# Editing a nanobody against SconC

The target was the SconC protein from Alveolata, or possibly one domain of it: MPRNMVEDSGTDEEIPLPNVKTAILSKVIDYCRYHKDTPPEEIQKPLKSTNLVECGVSEWDNEYVNIEQEVLFELILAANYLDIKSLLDLTCAKVASMIKGKNTEEIRKQPRTELPEVLRPFLEFRV

The starting binder was a nanobody of 122 residues: QVQLVETGGGLVQAGGSLRLSCAASGNTFSLYTMGWYRQAPGKQRELVAAINFIGIRYYADSVQGRFTISRDNAKNAVYLQMNSLTPEDTAVYFCNAIKSFDPRRRDAPDYWGQGTQVTVSS

In silico complex, binder last:
Amino acid sequence: MPRNMVEDSGTDEEIPLPNVKTAILSKVIDYCRYHKDTPPEEIQKPLKSTNLVECGVSEWDNEYVNIEQEVLFELILAANYLDIKSLLDLTCAKVASMIKGKNTEEIRKQPRTELPEVLRPFLEFRV
Amino acid sequence: QVQLVETGGGLVQAGGSLRLSCAASGNTFSLYTMGWYRQAPGKQRELVAAINFIGIRYYADSVQGRFTISRDNAKNAVYLQMNSLTPEDTAVYFCNAIKSFDPRRRDAPDYWGQGTQVTVSS
């Protein structure tokens, strides 16, 4: 019988099991490898521009998050699960940059109950 | 796996209001874009409203100002408040969950409820 996800997730501490796909884990490792010897830059809060480089993000980090939305979403989850604060900040800043300056059909910011907990850093970057 | 259950449909007089609810089960709600679609007989299903997981709302032009979408991640629920209803709002309303920032991008996995009938009489 294959390993039961419930048993893994339901171990004594009720801690969610890792579900990071191999391709996403590889991207996380690339981030950690690059920043092992090059500390991540502090990102401006709130963002003053949709251009992250103008907000203190290195060109390497900016290219690192210049990716499809689905991959960005998976990175956010992975950064939160693996407790990599600088990566979570970077990915949340990218999300904030994607919506800053848009005058579309968007509605004003909603109450905290409408925002996933993993995206709490996003609140610091948005205008 | 996501299961979505809509409630709150029914018959209402023109000018009236209804509130639709969609309850989500499973470990998926807070990181999905939740949406309401509707399909009238003989017509294609159309986006009515959506709210993505960072809280950006989208509305069809025909309902802007009359309908309000909201979500409550603690309750795994999304709501559609429908005011100033007209007979043209008559349709089956479906709840949708998709892993995308923009509900108009349909290249990600999604899940649908079974729908709830809304009928607006004159």

The site was a largely helical surface of the target, where hydrophobic residues such as Phe73, Leu77, Ile99 and Leu119 lay among polar and acidic ones such as Gln69, Glu70, Glu74 and Gln110. Residues are numbered sequentially along each chain, not by an antibody scheme. All structures and effects described here were computed, and none was measured by experiment.

## L31D

The CDR1 edit L31D gave a variant expected to be a weaker binder than the starting design. It exchanged a hydrophobic side chain for a short, charged one. Neither design had a reliable placement on the target, so contacts could not explain the difference. The starting design remained the current lead.

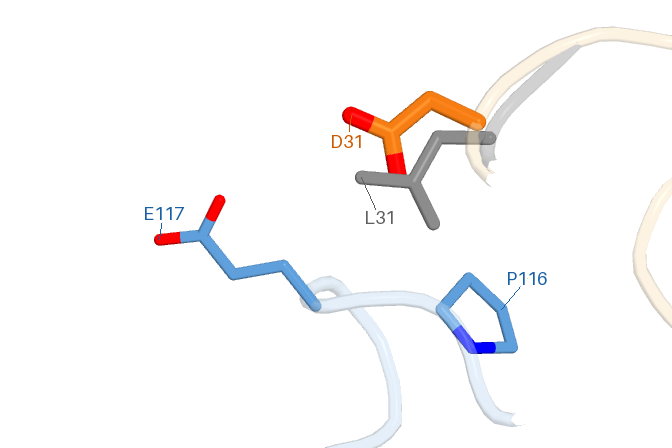
L31D near target Pro116 and Glu117, with the old binder overlaid on the new pose, the old side chain gray, the new one orange and target residues blue. Each close-up shows one of several predicted models, with close polar atoms joined by dashes; some don't hold up in repeat predictions, and the text doesn't count them.

## F53M/I54V/F101V

With F53M/I54V/F101V, the nanobody was expected to be a stronger binder, and this variant became the current lead. A well-defined pose emerged. In CDR2, Met53 lay against target Phe73 and Leu119, while Val54 nestled among Ile99, Leu115 and Phe122 and hydrogen-bonded through its backbone to Gln110. In CDR3, Val101 touched target Phe73, Met98 and Ile99, with a backbone hydrogen bond to Gln69.

All three edits kept hydrophobic character while reducing bulk, which may have let the loops settle against the surface. Their individual contributions could not be separated.

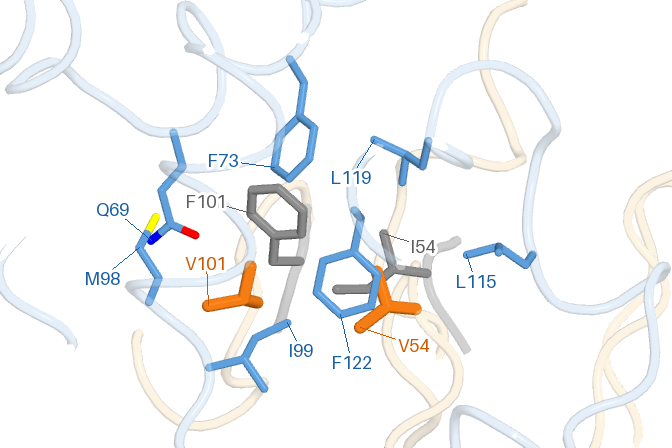
I54V and F101V with target Gln69, Phe73, Met98, Ile99, Leu115 and Phe122.

## K99R

K99R, in CDR3, was expected to make a much stronger binder and was carried forward. Binder Lys99 had rested against target Glu70 and Phe73 and formed a salt bridge with Glu74. Arg99 kept those contacts and added a salt bridge to Glu70, although binder Pro109 lost its contact with that residue. Arginine spreads its charge over a broad guanidinium group with several hydrogen-bond donors, which probably allowed it to engage both glutamates at once.

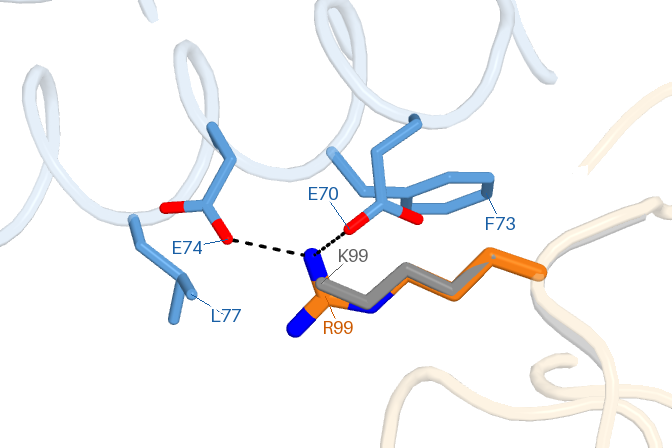
K99R with target Glu70, Phe73, Glu74 and Leu77.

## R99L

A much weaker binder was expected from R99L, so arginine stayed. Leucine still touched target Glu70 and Phe73 but could form neither salt bridge. The pose shifted, breaking binder Thr28's contact with target Leu77 and the hydrogen bonds from binder Asn73 to the Glu114 backbone and from binder Ser100 to Gln69. The charge at position 99 therefore seemed to help hold the wider interface in place.

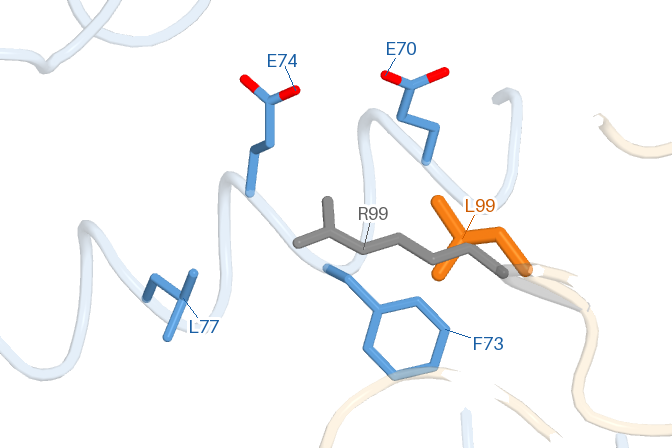
R99L with target Glu70, Phe73, Glu74 and Leu77.

## G55T/S100L/D107S

The variant G55T/S100L/D107S was expected to be a far weaker binder and was set aside. It had no dependable pose. In the current lead, the Gly55 backbone hydrogen-bonded to target Gln110, and both Ser100 and Asp107 hydrogen-bonded to Gln69. Removing Asp107 could have eased repulsion from nearby target Glu68, but leucine lacks serine's hydroxyl and threonine restricts the backbone more than glycine does. No single edit could be blamed.

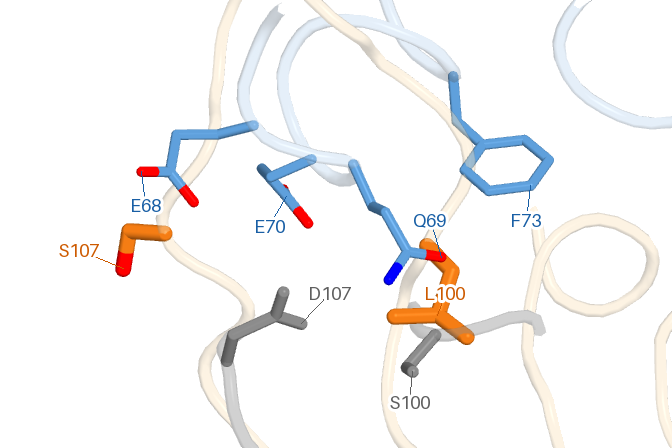
S100L and D107S overlaid on the earlier pose, with target Glu68, Gln69, Glu70 and Phe73.

## M53F/V54I/R99E

M53F/V54I/R99E also produced what was expected to be a much weaker binder, leaving the current lead unchanged. The restored CDR2 residues reached more of the target: Phe53 added Val95, and Ile54 touched Ile99 and Ile107 as well as Leu115 and Phe122. Glu99, however, replaced two salt bridges with a negative charge beside target Glu70.

The pose moved, binder Ile56 left target Ile99, and binder Ser100 and Val101 lost their hydrogen bonds to Gln69. Given the result of R99L, charge reversal was the likeliest cause, although it was not tested alone.

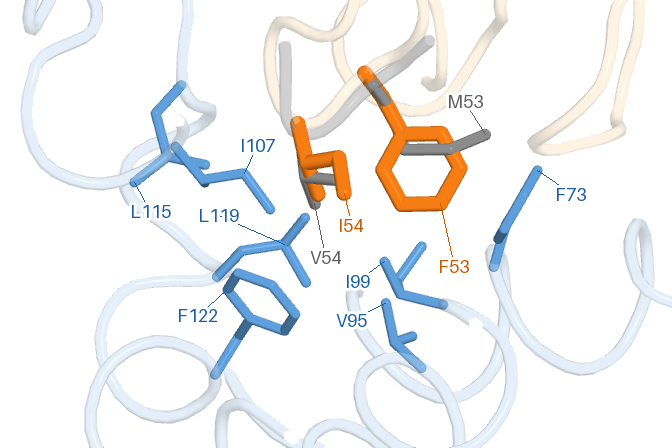
M53F and V54I with target Phe73, Val95, Ile99, Ile107, Leu115, Leu119 and Phe122.

## G55A

After G55A, the nanobody was expected to bind about as well as the current lead, which kept its glycine. Alanine lay against target Gln110 and Glu114 but lacked glycine's backbone hydrogen bond to Gln110. In the binder's framework, Arg71 gained a backbone hydrogen bond with target Glu114 while Asn73 lost its bond to that residue. These exchanges apparently balanced, suggesting room for a methyl group here.

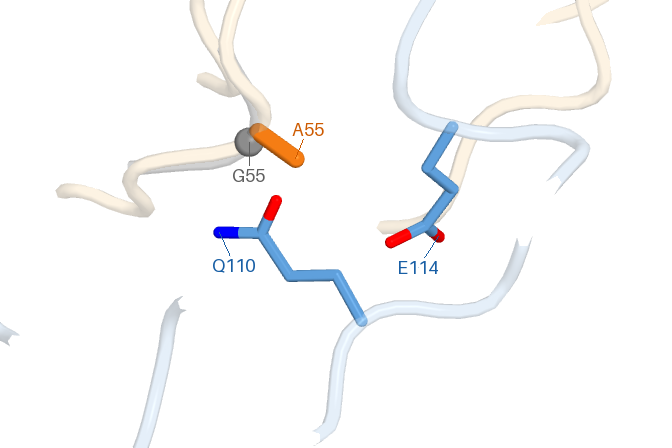
G55A with target Gln110 and Glu114.

## S30F

The CDR1 edit S30F was expected to yield a far weaker binder and was not kept. Serine had touched only target Pro116, whereas phenylalanine also reached Leu77 and Val118. Binder Asn73 lost its hydrogen bond to the target Glu114 backbone, but that had also happened with G55A at no net cost. The contacts thus did not explain the result, though the large ring may have crowded the site.

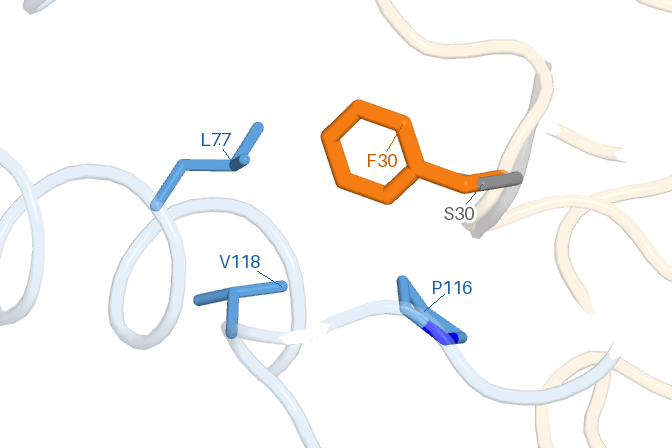
S30F with target Leu77, Pro116 and Val118.

## V101Q

V101Q gave a variant expected to be a much weaker binder, and valine was retained. No reliable pose remained. Val101 had sat against target Phe73, Met98 and Ile99 while its backbone bonded to Gln69. Glutamine is longer and ends in a polar amide, which would probably be costly to bury among those hydrophobic side chains.

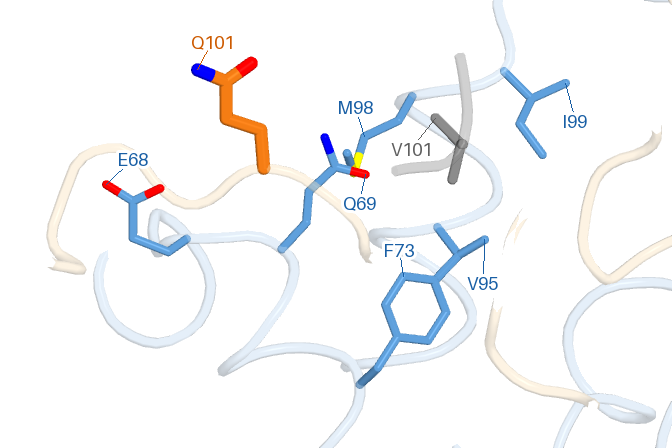
V101Q overlaid on the earlier pose, with target Gln69, Phe73, Val95, Met98 and Ile99.

## L31I/M53L/I56F

For L31I/M53L/I56F, the expectation was a far weaker binder, so none of these edits was adopted. The variant could not be placed with confidence. In the current lead, Leu31 touched target Phe73, Leu77 and Leu119, Met53 shared Phe73 and Leu119, and Ile56 met Ile99 and Ile107. Every replacement was hydrophobic, which suggested that branching and size mattered at one or more of these positions.

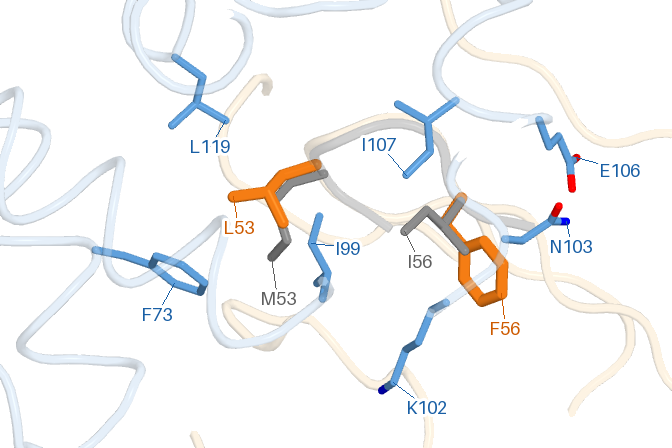
M53L and I56F with target Phe73, Ile99, Glu106, Ile107 and Leu119.

## L31I/G55P/I56P

L31I/G55P/I56P was likewise expected to be a much weaker binder and was dropped. It too lacked a credible pose. Consecutive prolines restrict the backbone and remove its amide hydrogens, so they may have distorted the stretch of CDR2 that met target Gln110, Ile99 and Ile107. L31I appeared in both this variant and the previous one, but its own effect remained unknown.

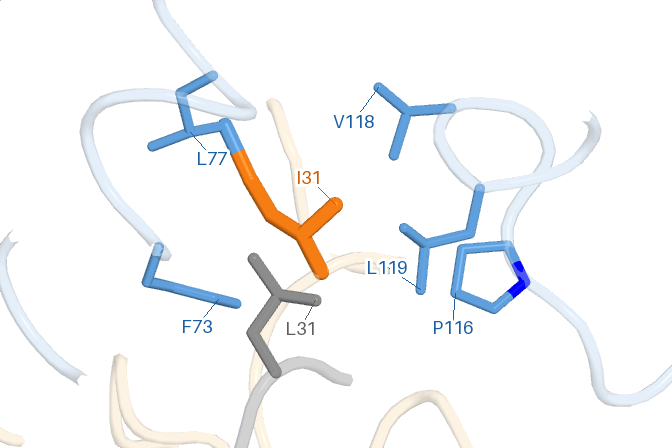
L31I with target Phe73, Leu77, Pro116, Val118 and Leu119.

## S30G/R105D/P109R

A stronger binder was expected from S30G/R105D/P109R, which became the current lead. Gly30 only grazed target Pro116, where serine had made fuller contact. Binder Arg105 had brushed target Gln69 and Met98, and Asp105 brushed only Gln69. Neither proline nor arginine at binder position 109 touched the target consistently.

Elsewhere, binder Ile56 lost contact with target Ile107, and binder Asp107 lost its hydrogen bond to Gln69. The contacts did not account for the gain, which may have come from loop conformation and could not be assigned to one edit.

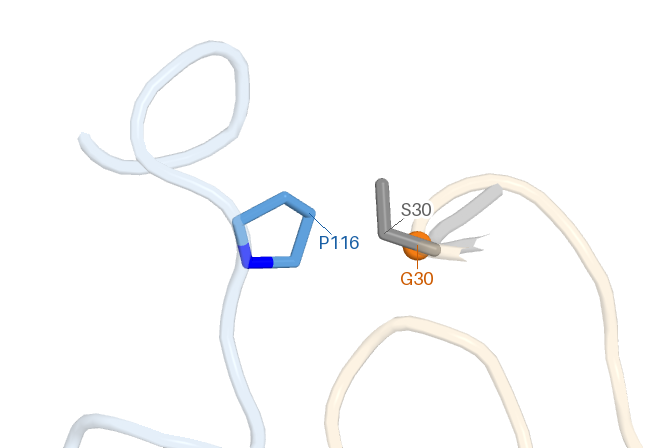
S30G with target Pro116.

## R99K/S100R/D105N

R99K/S100R/D105N was expected to make a far weaker binder, and the current lead stood. The variant had no well-defined pose. It gave up the arginine that bridged target Glu70 and Glu74, replaced the small serine bonded to Gln69, and neutralized Asp105, which only skimmed Gln69. Lys99 had supported a pose earlier, so the bulk of Arg100 may have added to the cost of losing Arg99.

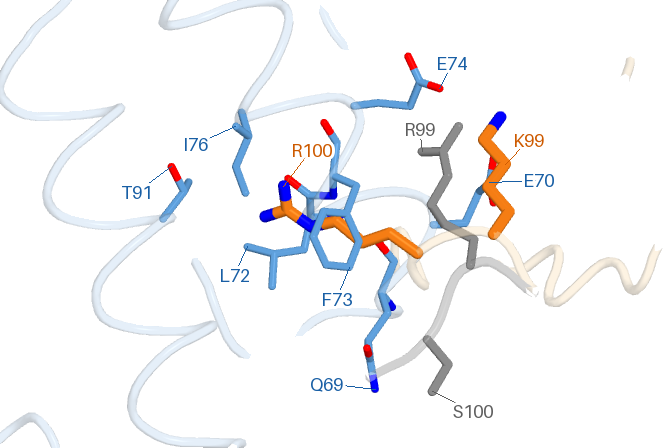
R99K and S100R overlaid on the earlier pose, with target Gln69, Glu70, Phe73 and Glu74.

## N52F/V54L/G55N

With N52F/V54L/G55N, a much weaker binder was again expected, and the edits were discarded. No trustworthy pose was found. Binder Asn52 had made only slight contact with target Ile99, but Val54 had fitted against Ile99, Leu115 and Phe122, and the backbones of Val54 and Gly55 had bonded to Gln110. Enlarging all three residues may have overfilled this region or reshaped CDR2.

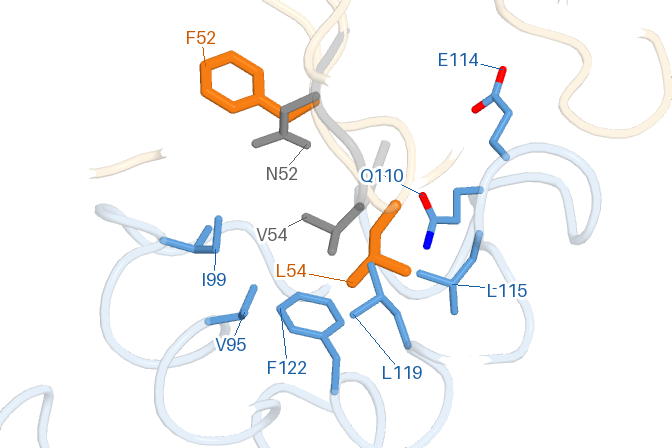
N52F and V54L overlaid on the earlier pose, with target Ile99, Gln110, Leu115 and Phe122.

## V54N

The single edit V54N was expected to give a far weaker binder and was not adopted. The variant lacked a reliable pose. Asparagine is close to valine in size, but it would bring a polar amide against target Ile99, Leu115 and Phe122. This pointed to a need for hydrophobic character at position 54.

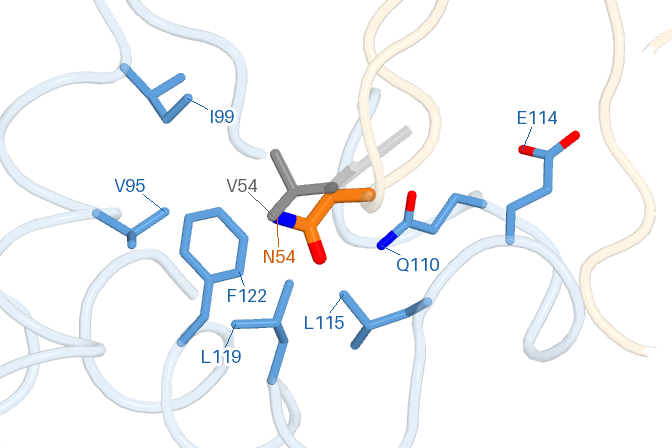
V54N overlaid on the earlier pose, with target Ile99, Gln110, Leu115 and Phe122.

## The final design

The best design carried S30G/F53M/I54V/K99R/F101V/R105D/P109R. It had a confidently modelled interface and was expected to be a much stronger binder than the starting nanobody.

Its sequence was: QVQLVETGGGLVQAGGSLRLSCAASGNTFGLYTMGWYRQAPGKQRELVAAINMVGIRYYADSVQGRFTISRDNAKNAVYLQMNSLTPEDTAVYFCNAIRSVDPRDRDARDYWGQGTQVTVSS

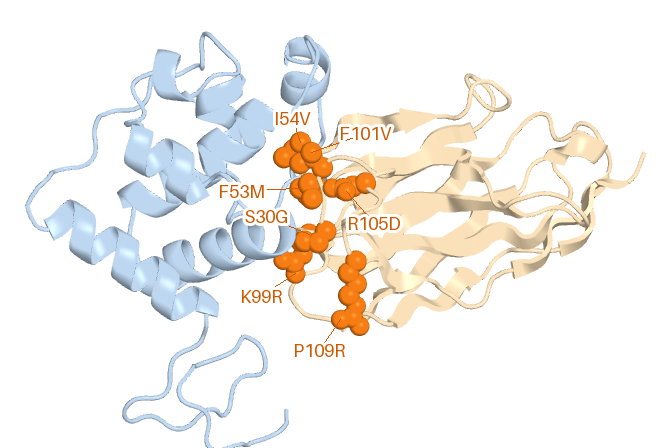
The final complex, with the target pale blue, the binder pale orange and side chains differing from the start shown as orange spheres.

## What this target wants from a binder

The predictions favored arginine at binder position 99, where it paired with target Glu70 and Glu74 and lay against Phe73. They also favored compact hydrophobic side chains at positions 54 and 101, with Val54 against target Ile99, Leu115 and Phe122, and Val101 against Met98 and Ile99. Binder Thr28, Leu31 and Met53 together covered target Phe73, Leu77 and Leu119, while Ile56 met Ile99 and Glu106, although edits did not isolate these contributions in the bound pose.

Polar contacts completed the modelled interface. Binder Ser100 and the Val101 backbone bonded to target Gln69, and the backbones of Val54 and Gly55 bonded to Gln110. Binder Arg57 made a backbone hydrogen bond with Glu106 and a salt bridge with Glu114, which framework Arg71 also touched. Small residues suited positions 30 (glycine or serine) and 55 (glycine or alanine).

The predictions argued against losing the positive charge at 99, placing polar amides at 54 or 101, or putting a large ring at 30. Combinations that added bulk at 100 or prolines to CDR2 also fared poorly. Matching charge and shape appeared to matter more than simply touching more of the target.